# Designing a Minibinder Against a Deinococcus Transposase

The target was a transposase from Deinococcus, possibly only one domain of it.

Target sequence: DWIHTYNSVYGVHLVVLYMCCGPLRLPWAFQVWRGKGTATPAQLALKLLRTVPATLLKAKRTPRLHADGGFDSAEFIHGVLATGLDIVVGVRCTRKLEDGRRIQDVHTRGELVKPRGLHQRMCVSWVWLYRNAEPEQRFVMSNLDLGGTYLARVGKRRWRIEAFFKTIK

Starting binder, 70 residues: MEPVFYVAFVSIDKKGNIIYPRGPRISKEEAKEIVFNIEKRLKKQKDKIDPKIFKQLLKNLKKLEKLIDR

Predicted starting complex, target first:
Amino acid sequence: DWIHTYNSVYGVHLVVLYMCCGPLRLPWAFQVWRGKGTATPAQLALKLLRTVPATLLKAKRTPRLHADGGFDSAEFIHGVLATGLDIVVGVRCTRKLEDGRRIQDVHTRGELVKPRGLHQRMCVSWVWLYRNAEPEQRFVMSNLDLGGTYLARVGKRRWRIEAFFKTIK
Amino acid sequence: MEPVFYVAFVSIDKKGNIIYPRGPRISKEEAKEIVFNIEKRLKKQKDKIDPKIFKQLLKNLKKLEKLIDR
Repeated sequence: DWIHTYNSVYGVHLVVLYMCCGPLRLPWAFQVWRGKGTATPAQLALKLLRTVPATLLKAKRTPRLHADGGFDSAEFIHGVLATGLDIVVGVRCTRKLEDGRRIQDVHTRGELVKPRGLHQRMCVSWVWLYRNAEPEQRFVMSNLDLGGTYLARVGKRRWRIEAFFKTIK
Repeated sequence: MEPVFYVAFVSIDKKGNIIYPRGPRISKEEAKEIVFNIEKRLKKQKDKIDPKIFKQLLKNLKKLEKLIDR
């Protein structure tokens, strides 16, 4: 069934690949997610990414793909890196590191850590979001050694893109 | 300038509202305005975009509008 309940929303659920280029901010492609037991959102996102022409993937050493913490799986991250894109991705605070810590235990912005299951180290930082006047720490990581301040700024930009669709004029 | 890509999971409820997990809720009316404005900006840039890419982008915008309006 294409219409179902997920996270208390009855409706159609999509994985969307957005493309931002100059003044253009538009959905490049999307796919309906059919629920548990079907292709995962990560798998769908990688499928969508394969539809991007190689000419649009030429940049080096800049973070060109952004995703929230729902996409912090090894499968997704490695799949994105295999396309040649560098990633900034949200990461769950409870995710374990090879040194026995969790992401939430990282207290130095820009520290390079190795999350369990990833082939490479990731630069980690965080942003603070305020919801109902309560601060919430949201962690981000990148395969690029960006430094903590810059990574936080880039991660904050991701939040603006999601809110941007609400405030676009 | 080089494109930047964003991956998101979003839902469209029965009323056409766009709902992001832990994020903003966009009403059907706002969603339609957004799609219209994106289409307008895309058409303004038509001559600067590969025709195959332009056609694919328009096709996907039309499909998204149908999902919002269903």

Every structure and every ranking below was computed by a structure prediction model, and none of it was measured at the bench.

## The second helix, the first strand and the edges

The starting design was the first incumbent, the design each new one had to beat. The first replacement was L57K, in the binder's second helix, where Leu57 rested against the target's Leu26 and Trp28. This design ranked lower than the incumbent in silico, so Leu57 stayed. Lys57 made no steady contact with the target, and nearby Asn60 lost its hydrogen bond to the backbone of Trp28. A likely reason is that a charged side chain suited this greasy patch poorly.

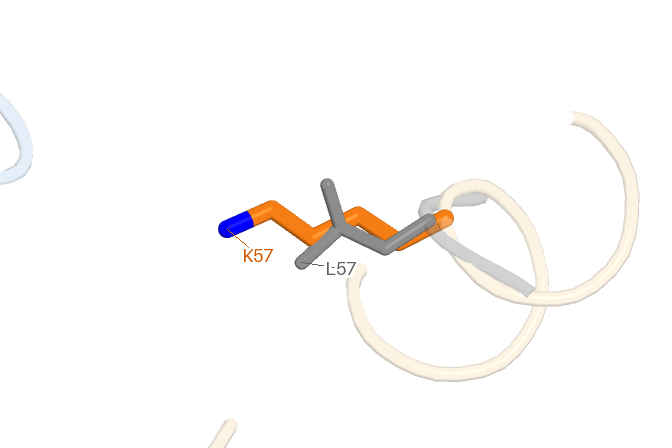
Close-up of L57K, with the old side chain in gray, the new one in orange and blue kept for target residues, none of which is close enough to be drawn. Only one of the repeated predictions is pictured each time, with dashes for its possible hydrogen bonds; the description keeps to bonds found in a majority of the models.

Next came Y6I, in the binder's first strand. Tyr6 paired backbone to backbone with the target's Tyr18, while its side chain lay against Tyr18, Cys20, His66, Arg158 and Ile161. The predicted effect was neutral, and the incumbent stood. Ile6 kept the backbone pairing and the contacts with Tyr18 and Cys20, but lost the other three. Perhaps a smaller nonpolar side chain was enough here.

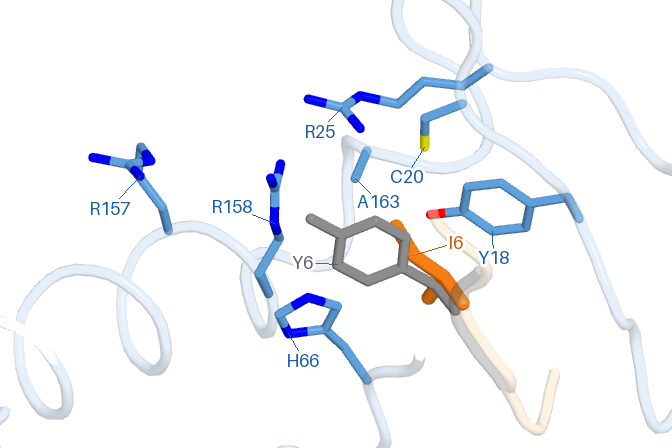
Close-up of Y6I, with target residues Tyr18, Cys20, His66 and Arg158 among those drawn.

The third design carried E2D, in the loop at the binder's N-terminus, where Glu2 only grazed the target's Cys20 and Arg64. It ranked level with the incumbent, which was kept. Asp2 formed a salt bridge with the target's Lys60, as opposite charges can, yet that new contact brought no predicted gain.

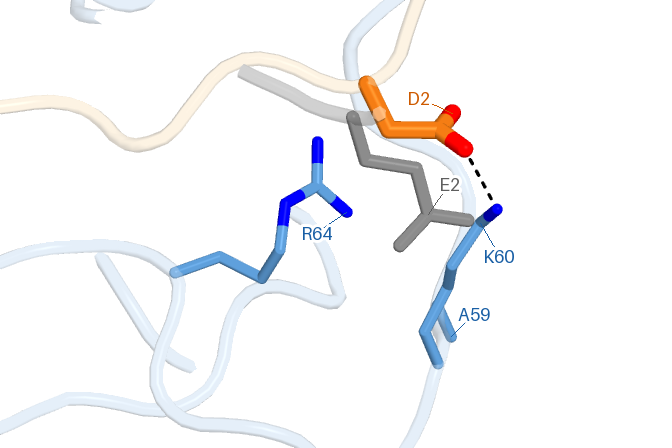
Close-up of E2D, with target residues Ala59, Lys60 and Arg64.

R25Y followed, in the binder's third strand. Arg25 had little to do with the target beyond a light touch on Lys166. The design underperformed in silico and was not carried forward. Tyr25 touched Lys166 just as lightly, so the direct contacts don't explain the loss. Changes appeared elsewhere: the backbone of the binder's Pro3 lost its hydrogen bond to the target's Arg64, and Arg22 lost a salt bridge with Glu136.

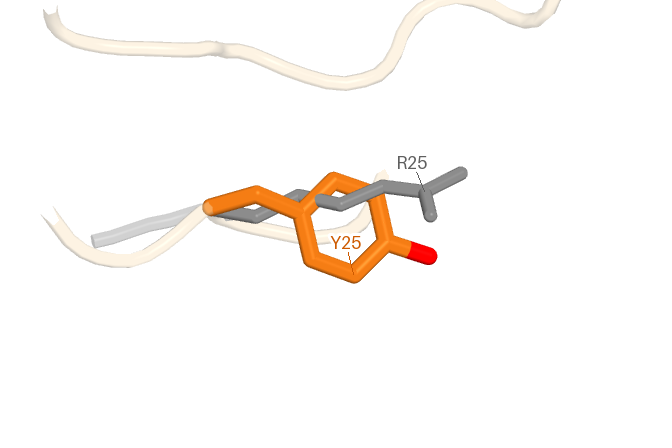
Close-up of R25Y, where no target residue is close enough to be drawn.

## Along the first strand

F5Y returned to the first strand. Phe5 sat among the target's Leu17, Met19, Val52, Leu57 and Leu65, and its backbone paired with Arg64 and His66. No predicted change resulted, and the incumbent held. Tyr5 kept all of those contacts, reached Leu85 as well, and made a side-chain hydrogen bond to the backbone of Leu56. The shared aromatic ring may be why the two residues were interchangeable.

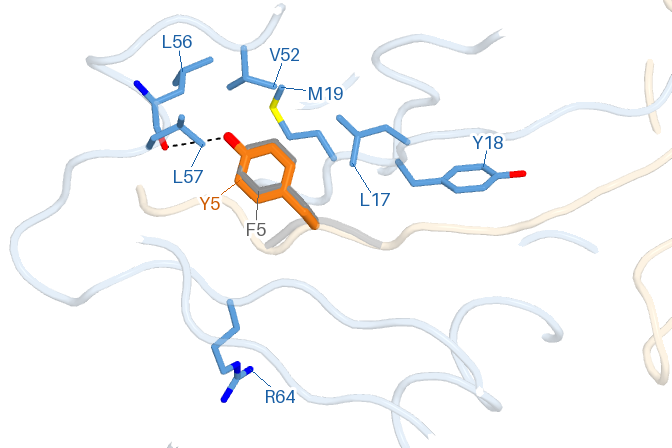
Close-up of F5Y, with target residues Leu17, Met19, Val52, Leu56 and Leu57 among those drawn.

The next design combined three replacements in that strand: Y6I, F9M and I12L. Tyr6 had the contacts already described. Phe9 lay against the target's Tyr6, His13, Trp33, Pro41 and Phe71, and Ile12 touched Leu14 while pairing through its backbone with Val12. Together they ranked lower than the incumbent, and none was kept. Met9 lost Phe71 and gained Val15; Leu12 kept its pairing but lost Leu14. Y6I had been neutral alone, so suspicion falls on the other two or on the combination, but nothing here separates them.

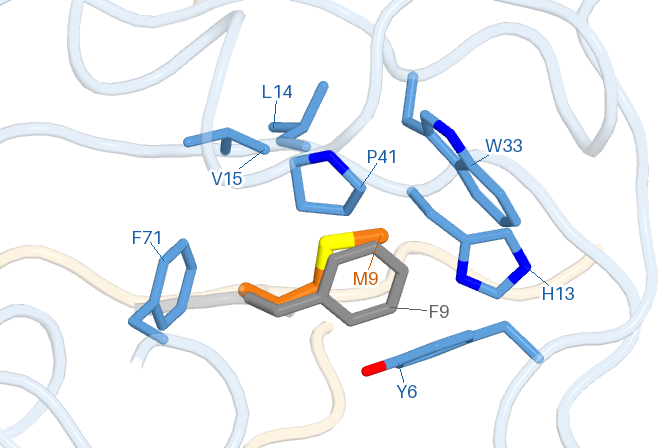
Close-up of F9M from the triple replacement, with target residues Tyr6, His13, Val15, Trp33, Pro41 and Phe71 among those drawn.

K14E reversed the charge in the loop after the strand, where Lys14 leaned on the target's Tyr10. The design scored no differently in silico, and Lys14 remained. Glu14 leaned on Tyr10 as well. With only that uncharged neighbor in contact, the sign of the charge probably mattered little.

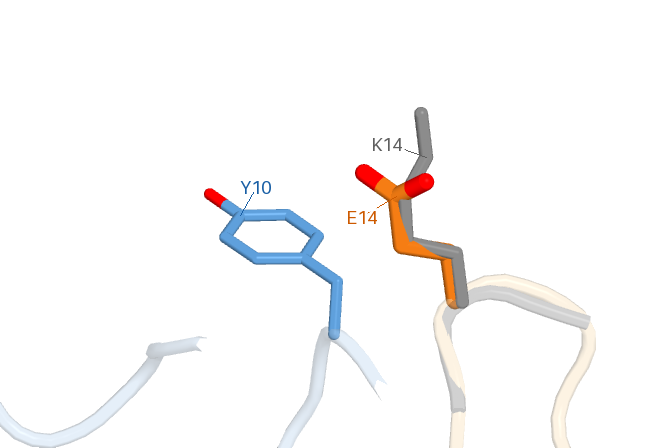
Close-up of K14E, with target residue Tyr10.

V10I made a strand residue slightly larger. Val10 touched the target's Leu14 and paired with it backbone to backbone. The predicted ranking did not move, and the incumbent stayed. Ile10 held on to Leu14 and added Val16, while the binder's Tyr20 picked up Ile161. One nonpolar side chain had replaced another, which fits so small an effect.

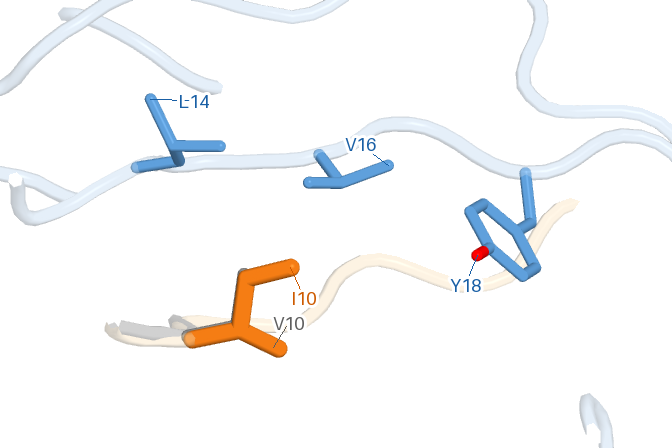
Close-up of V10I, with target residues Leu14, Val16 and Tyr18.

Y6H tested position 6 again, with Tyr6 in the same surroundings as before. It matched the incumbent in the predictions and was not carried forward. His6 kept the backbone pairing and the contacts with the target's Tyr18, Cys20, His66 and Ile161, losing only Arg158. That largely preserved set of neighbors may account for the level result.

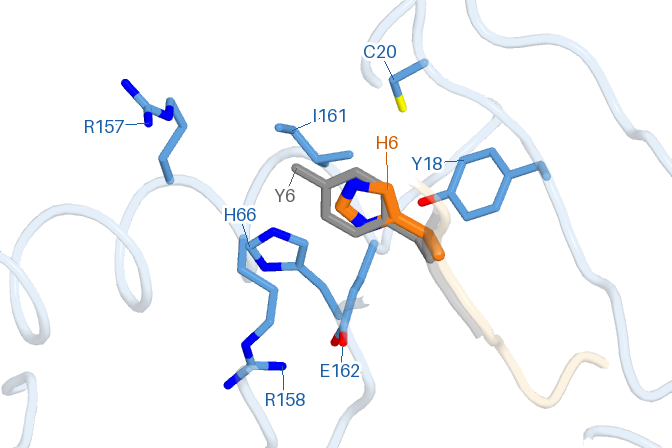
Close-up of Y6H, with target residues Tyr18, Cys20, His66, Arg158 and Ile161 among those drawn.

## The helix end, the strand end and the N-terminal loop

N60D went into the second helix, where the side chain of Asn60 made a hydrogen bond to the backbone of the target's Trp28. The predicted effect was strongly negative, and Asn60 stayed. Asp60 made no steady contact, and the binder's Ile53 and Leu57 also lost touch with Trp28 and Leu26 respectively. The likely cause is the exchange of a neutral amide for a negative charge.

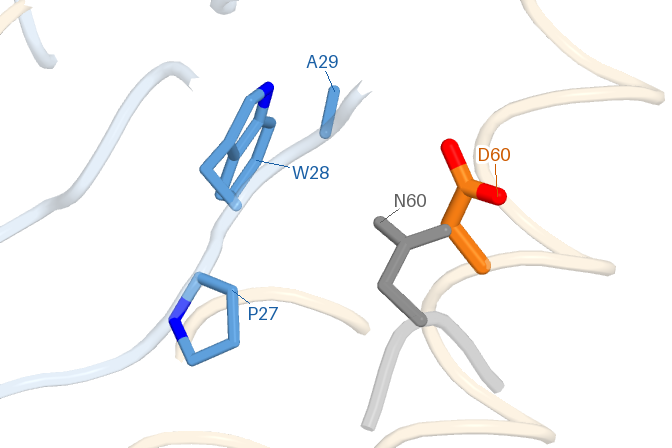
Close-up of N60D, with target residues Pro27, Trp28 and Ala29.

F9Y tested position 9 alone. Phe9 still lay against the target's Tyr6, His13, Trp33, Pro41 and Phe71. The design neither gained nor lost ground in silico, so Phe9 was kept. Tyr9 made a hydrogen bond to His13 but lost Phe71. A polar contact gained and a nonpolar one lost may have roughly cancelled.

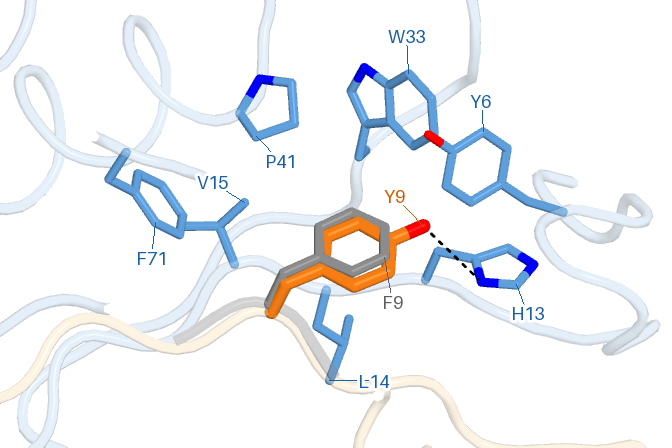
Close-up of F9Y, with target residues Tyr6, His13, Trp33, Pro41 and Phe71 among those drawn.

S11I changed a small polar residue near the end of the first strand. Ser11 touched the target's Val9 and made a hydrogen bond to His13. This design outperformed the incumbent in silico and took its place, so S11I was carried forward. Ile11 gave up that hydrogen bond and lay against Gly11 and His13 instead. A larger nonpolar side chain probably covered more of this surface.

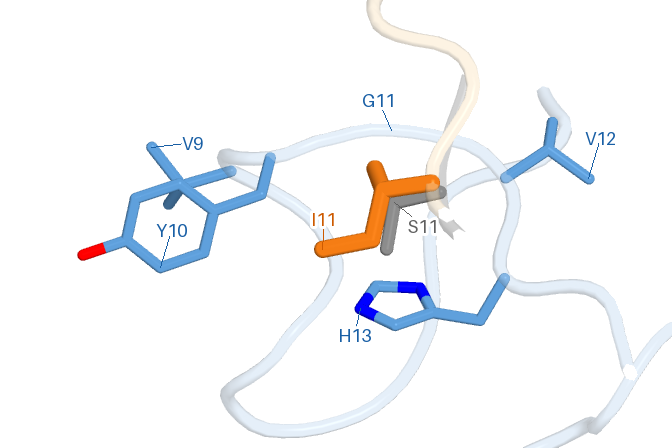
Close-up of S11I, with target residues Val9, Gly11 and His13 among those drawn.

E2N was then added to the new incumbent. In this background Glu2 made a salt bridge with the target's Arg64. The result was a predicted gain, and the incumbent now carried S11I and E2N. Asn2 gave up the salt bridge and rested on Arg61, while Pro3 and Phe5 reached Pro63 and Leu85. Losing a salt bridge would not normally be expected to help, and the contacts don't fully explain why it did.

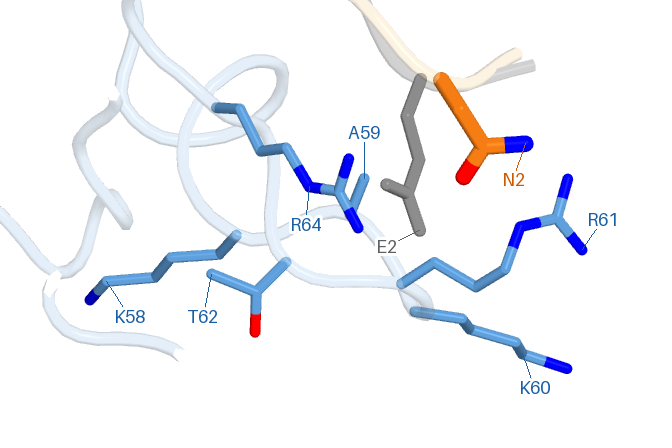
Close-up of E2N, with target residues Lys60, Arg61 and Arg64 among those drawn.

## Both helices and position 6

Another triple followed: Y20F in the second strand, with I34M and R41Q in the first helix. Tyr20 made a hydrogen bond to the target's Tyr18 and touched Glu162, Ile34 lay on Phe165 and Lys166, and Arg41 only skimmed the surface around Pro23 and Lys169. The trio ranked lower in silico, and all three were dropped. Phe20 gained Ile161 and Phe165 but could not keep the hydrogen bond without its hydroxyl; Met34 lost Lys166, and Gln41 settled on Pro23. The blame cannot be divided among them.

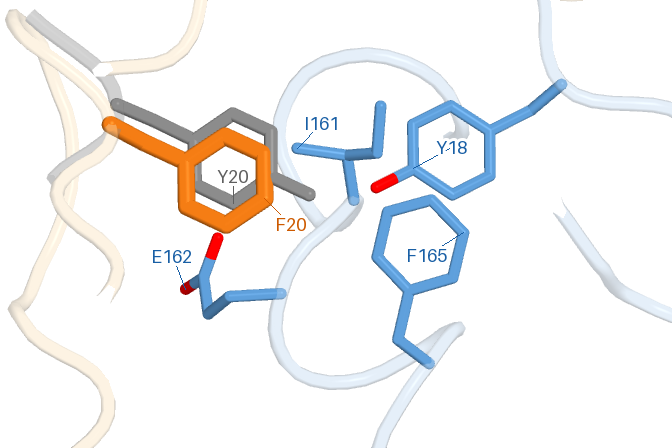
Close-up of Y20F from the triple replacement, with target residues Tyr18, Ile161, Glu162 and Phe165.

L57K came back on the improved background, where Leu57 again lay on the target's Leu26 and Trp28. Once more it underperformed, and Leu57 stayed. This time Lys57 kept both neighbors and even made a hydrogen bond to the backbone of Trp28. The predicted loss despite those contacts suggests that placing a charge among nonpolar groups was itself costly.

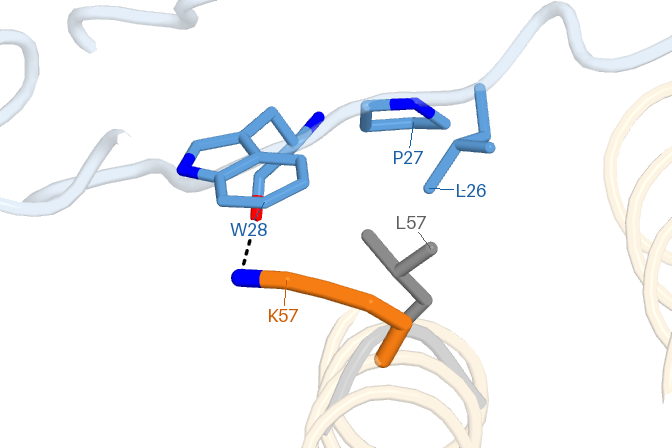
Close-up of L57K on the later background, with target residues Leu26, Pro27 and Trp28.

Y6H also returned. Tyr6 now touched the target's Tyr18, Cys20, His66 and Ile161. The design fell far below the incumbent in the predicted ranking, and Tyr6 remained. His6 lost only Ile161 directly, though Asn2 also came away from Arg61. The same replacement had been neutral earlier, so its effect depended on the background, and these contacts do not settle why.

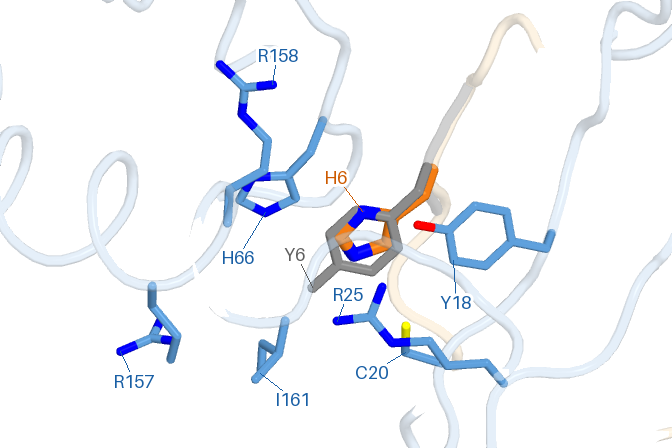
Close-up of Y6H on the later background, with target residues Tyr18, Cys20, His66 and Ile161 among those drawn.

I38E was placed in the first helix, where Ile38 sat against the target's Leu26 and Ile168. A large predicted loss followed, and Ile38 was retained. Glu38 still touched Leu26 but lost Ile168. A negative charge beside two nonpolar residues is the simplest explanation.

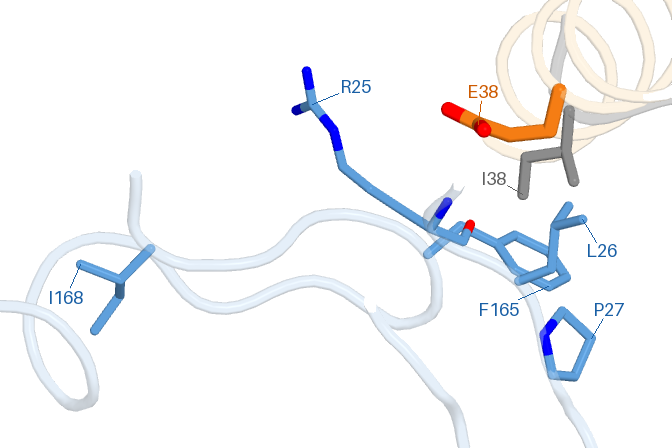
Close-up of I38E, with target residues Leu26, Phe165 and Ile168 among those drawn.

The next design joined Y6M to R41L and Q45S in the first helix. Tyr6 and Arg41 were placed as before, and Gln45 lay on the target's Pro23 and Leu24. It ranked far lower, and the incumbent survived. Met6 lost Cys20 and His66, Leu41 settled on Leu24, and Ser45 made no steady contact, perhaps because it was too short. Which replacement did the damage is unknown.

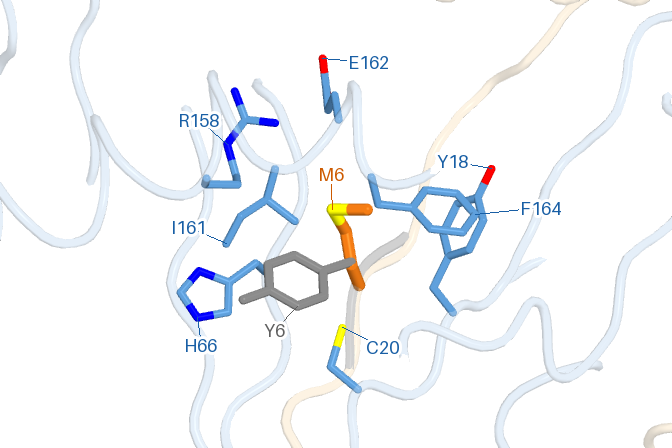
Close-up of Y6M from the triple replacement, with target residues Tyr18, Cys20, His66 and Ile161 among those drawn.

The same three positions changed again, as Y6I, R41Q and Q45Y, starting from the same contacts. This design ranked higher than the incumbent in silico, and all three replacements were carried forward. Ile6 kept Tyr18 and Ile161 but lost Cys20 and His66; Gln41 merely brushed Pro23 and Leu24; Tyr45 kept Pro23 and lost Leu24. Contacts thinned overall, so they don't explain the gain, and the credit must be shared.

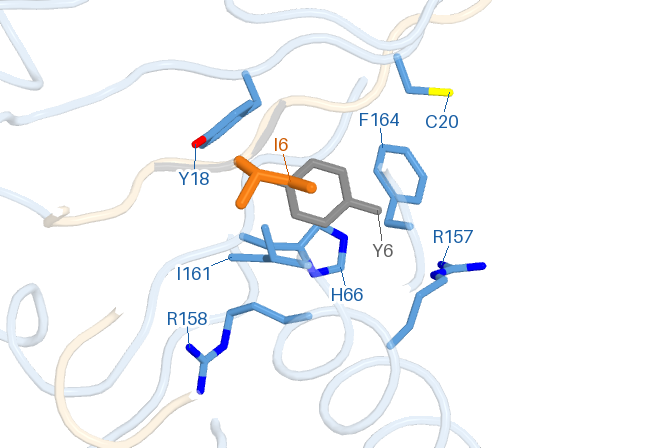
Close-up of Y6I from the later triple replacement, with target residues Tyr18, Cys20, His66 and Ile161 among those drawn.

That was the last design and the best overall, ranking far above the starting one in silico. It carried E2N, Y6I, S11I, R41Q and Q45Y.

Final binder: MNPVFIVAFVIIDKKGNIIYPRGPRISKEEAKEIVFNIEKQLKKYKDKIDPKIFKQLLKNLKKLEKLIDR

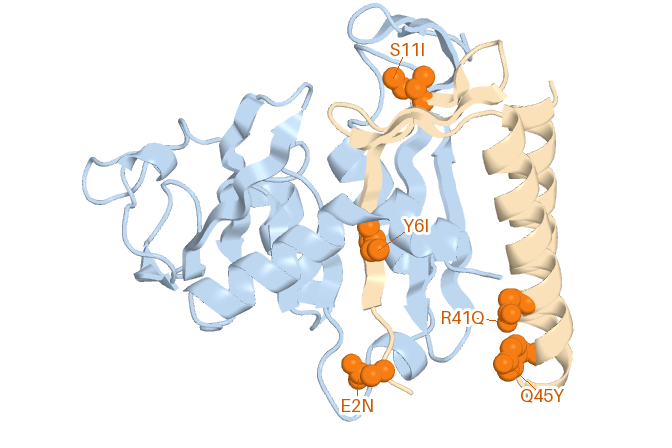
The whole final complex, with the target in pale blue, the binder in pale orange and the side chains that differ from the start as orange spheres.

## What this target wants from a binder

The predictions favor a first strand that pairs with the target's own strand and carries mostly nonpolar side chains. Position 5 accepted Phe or Tyr, position 10 Val or Ile, and position 9 Phe or Tyr. Position 11 favored Ile over Ser. At position 6, Ile was neutral alone and part of the best design, while His was neutral in one background and costly in another.

In the helices, the predictions favor nonpolar residues at 38 and 57, facing the target's Leu26 and its neighbors, and a neutral Asn at 60, beside Trp28. Charges at these three positions are the clearest thing to avoid: Glu38, Lys57 and Asp60 all ranked lower.

At the edges, Asn2 was favored over Glu2 although a salt bridge was lost, and Arg25 over Tyr25, both without a clear explanation. Position 14 tolerated either charge. Met9, Leu12, Phe20, Met34, Leu41 and Ser45 appeared only in combinations that ranked lower, and Tyr45 only in one that ranked higher. Gln41 appeared in one of each, so all of these remain open questions.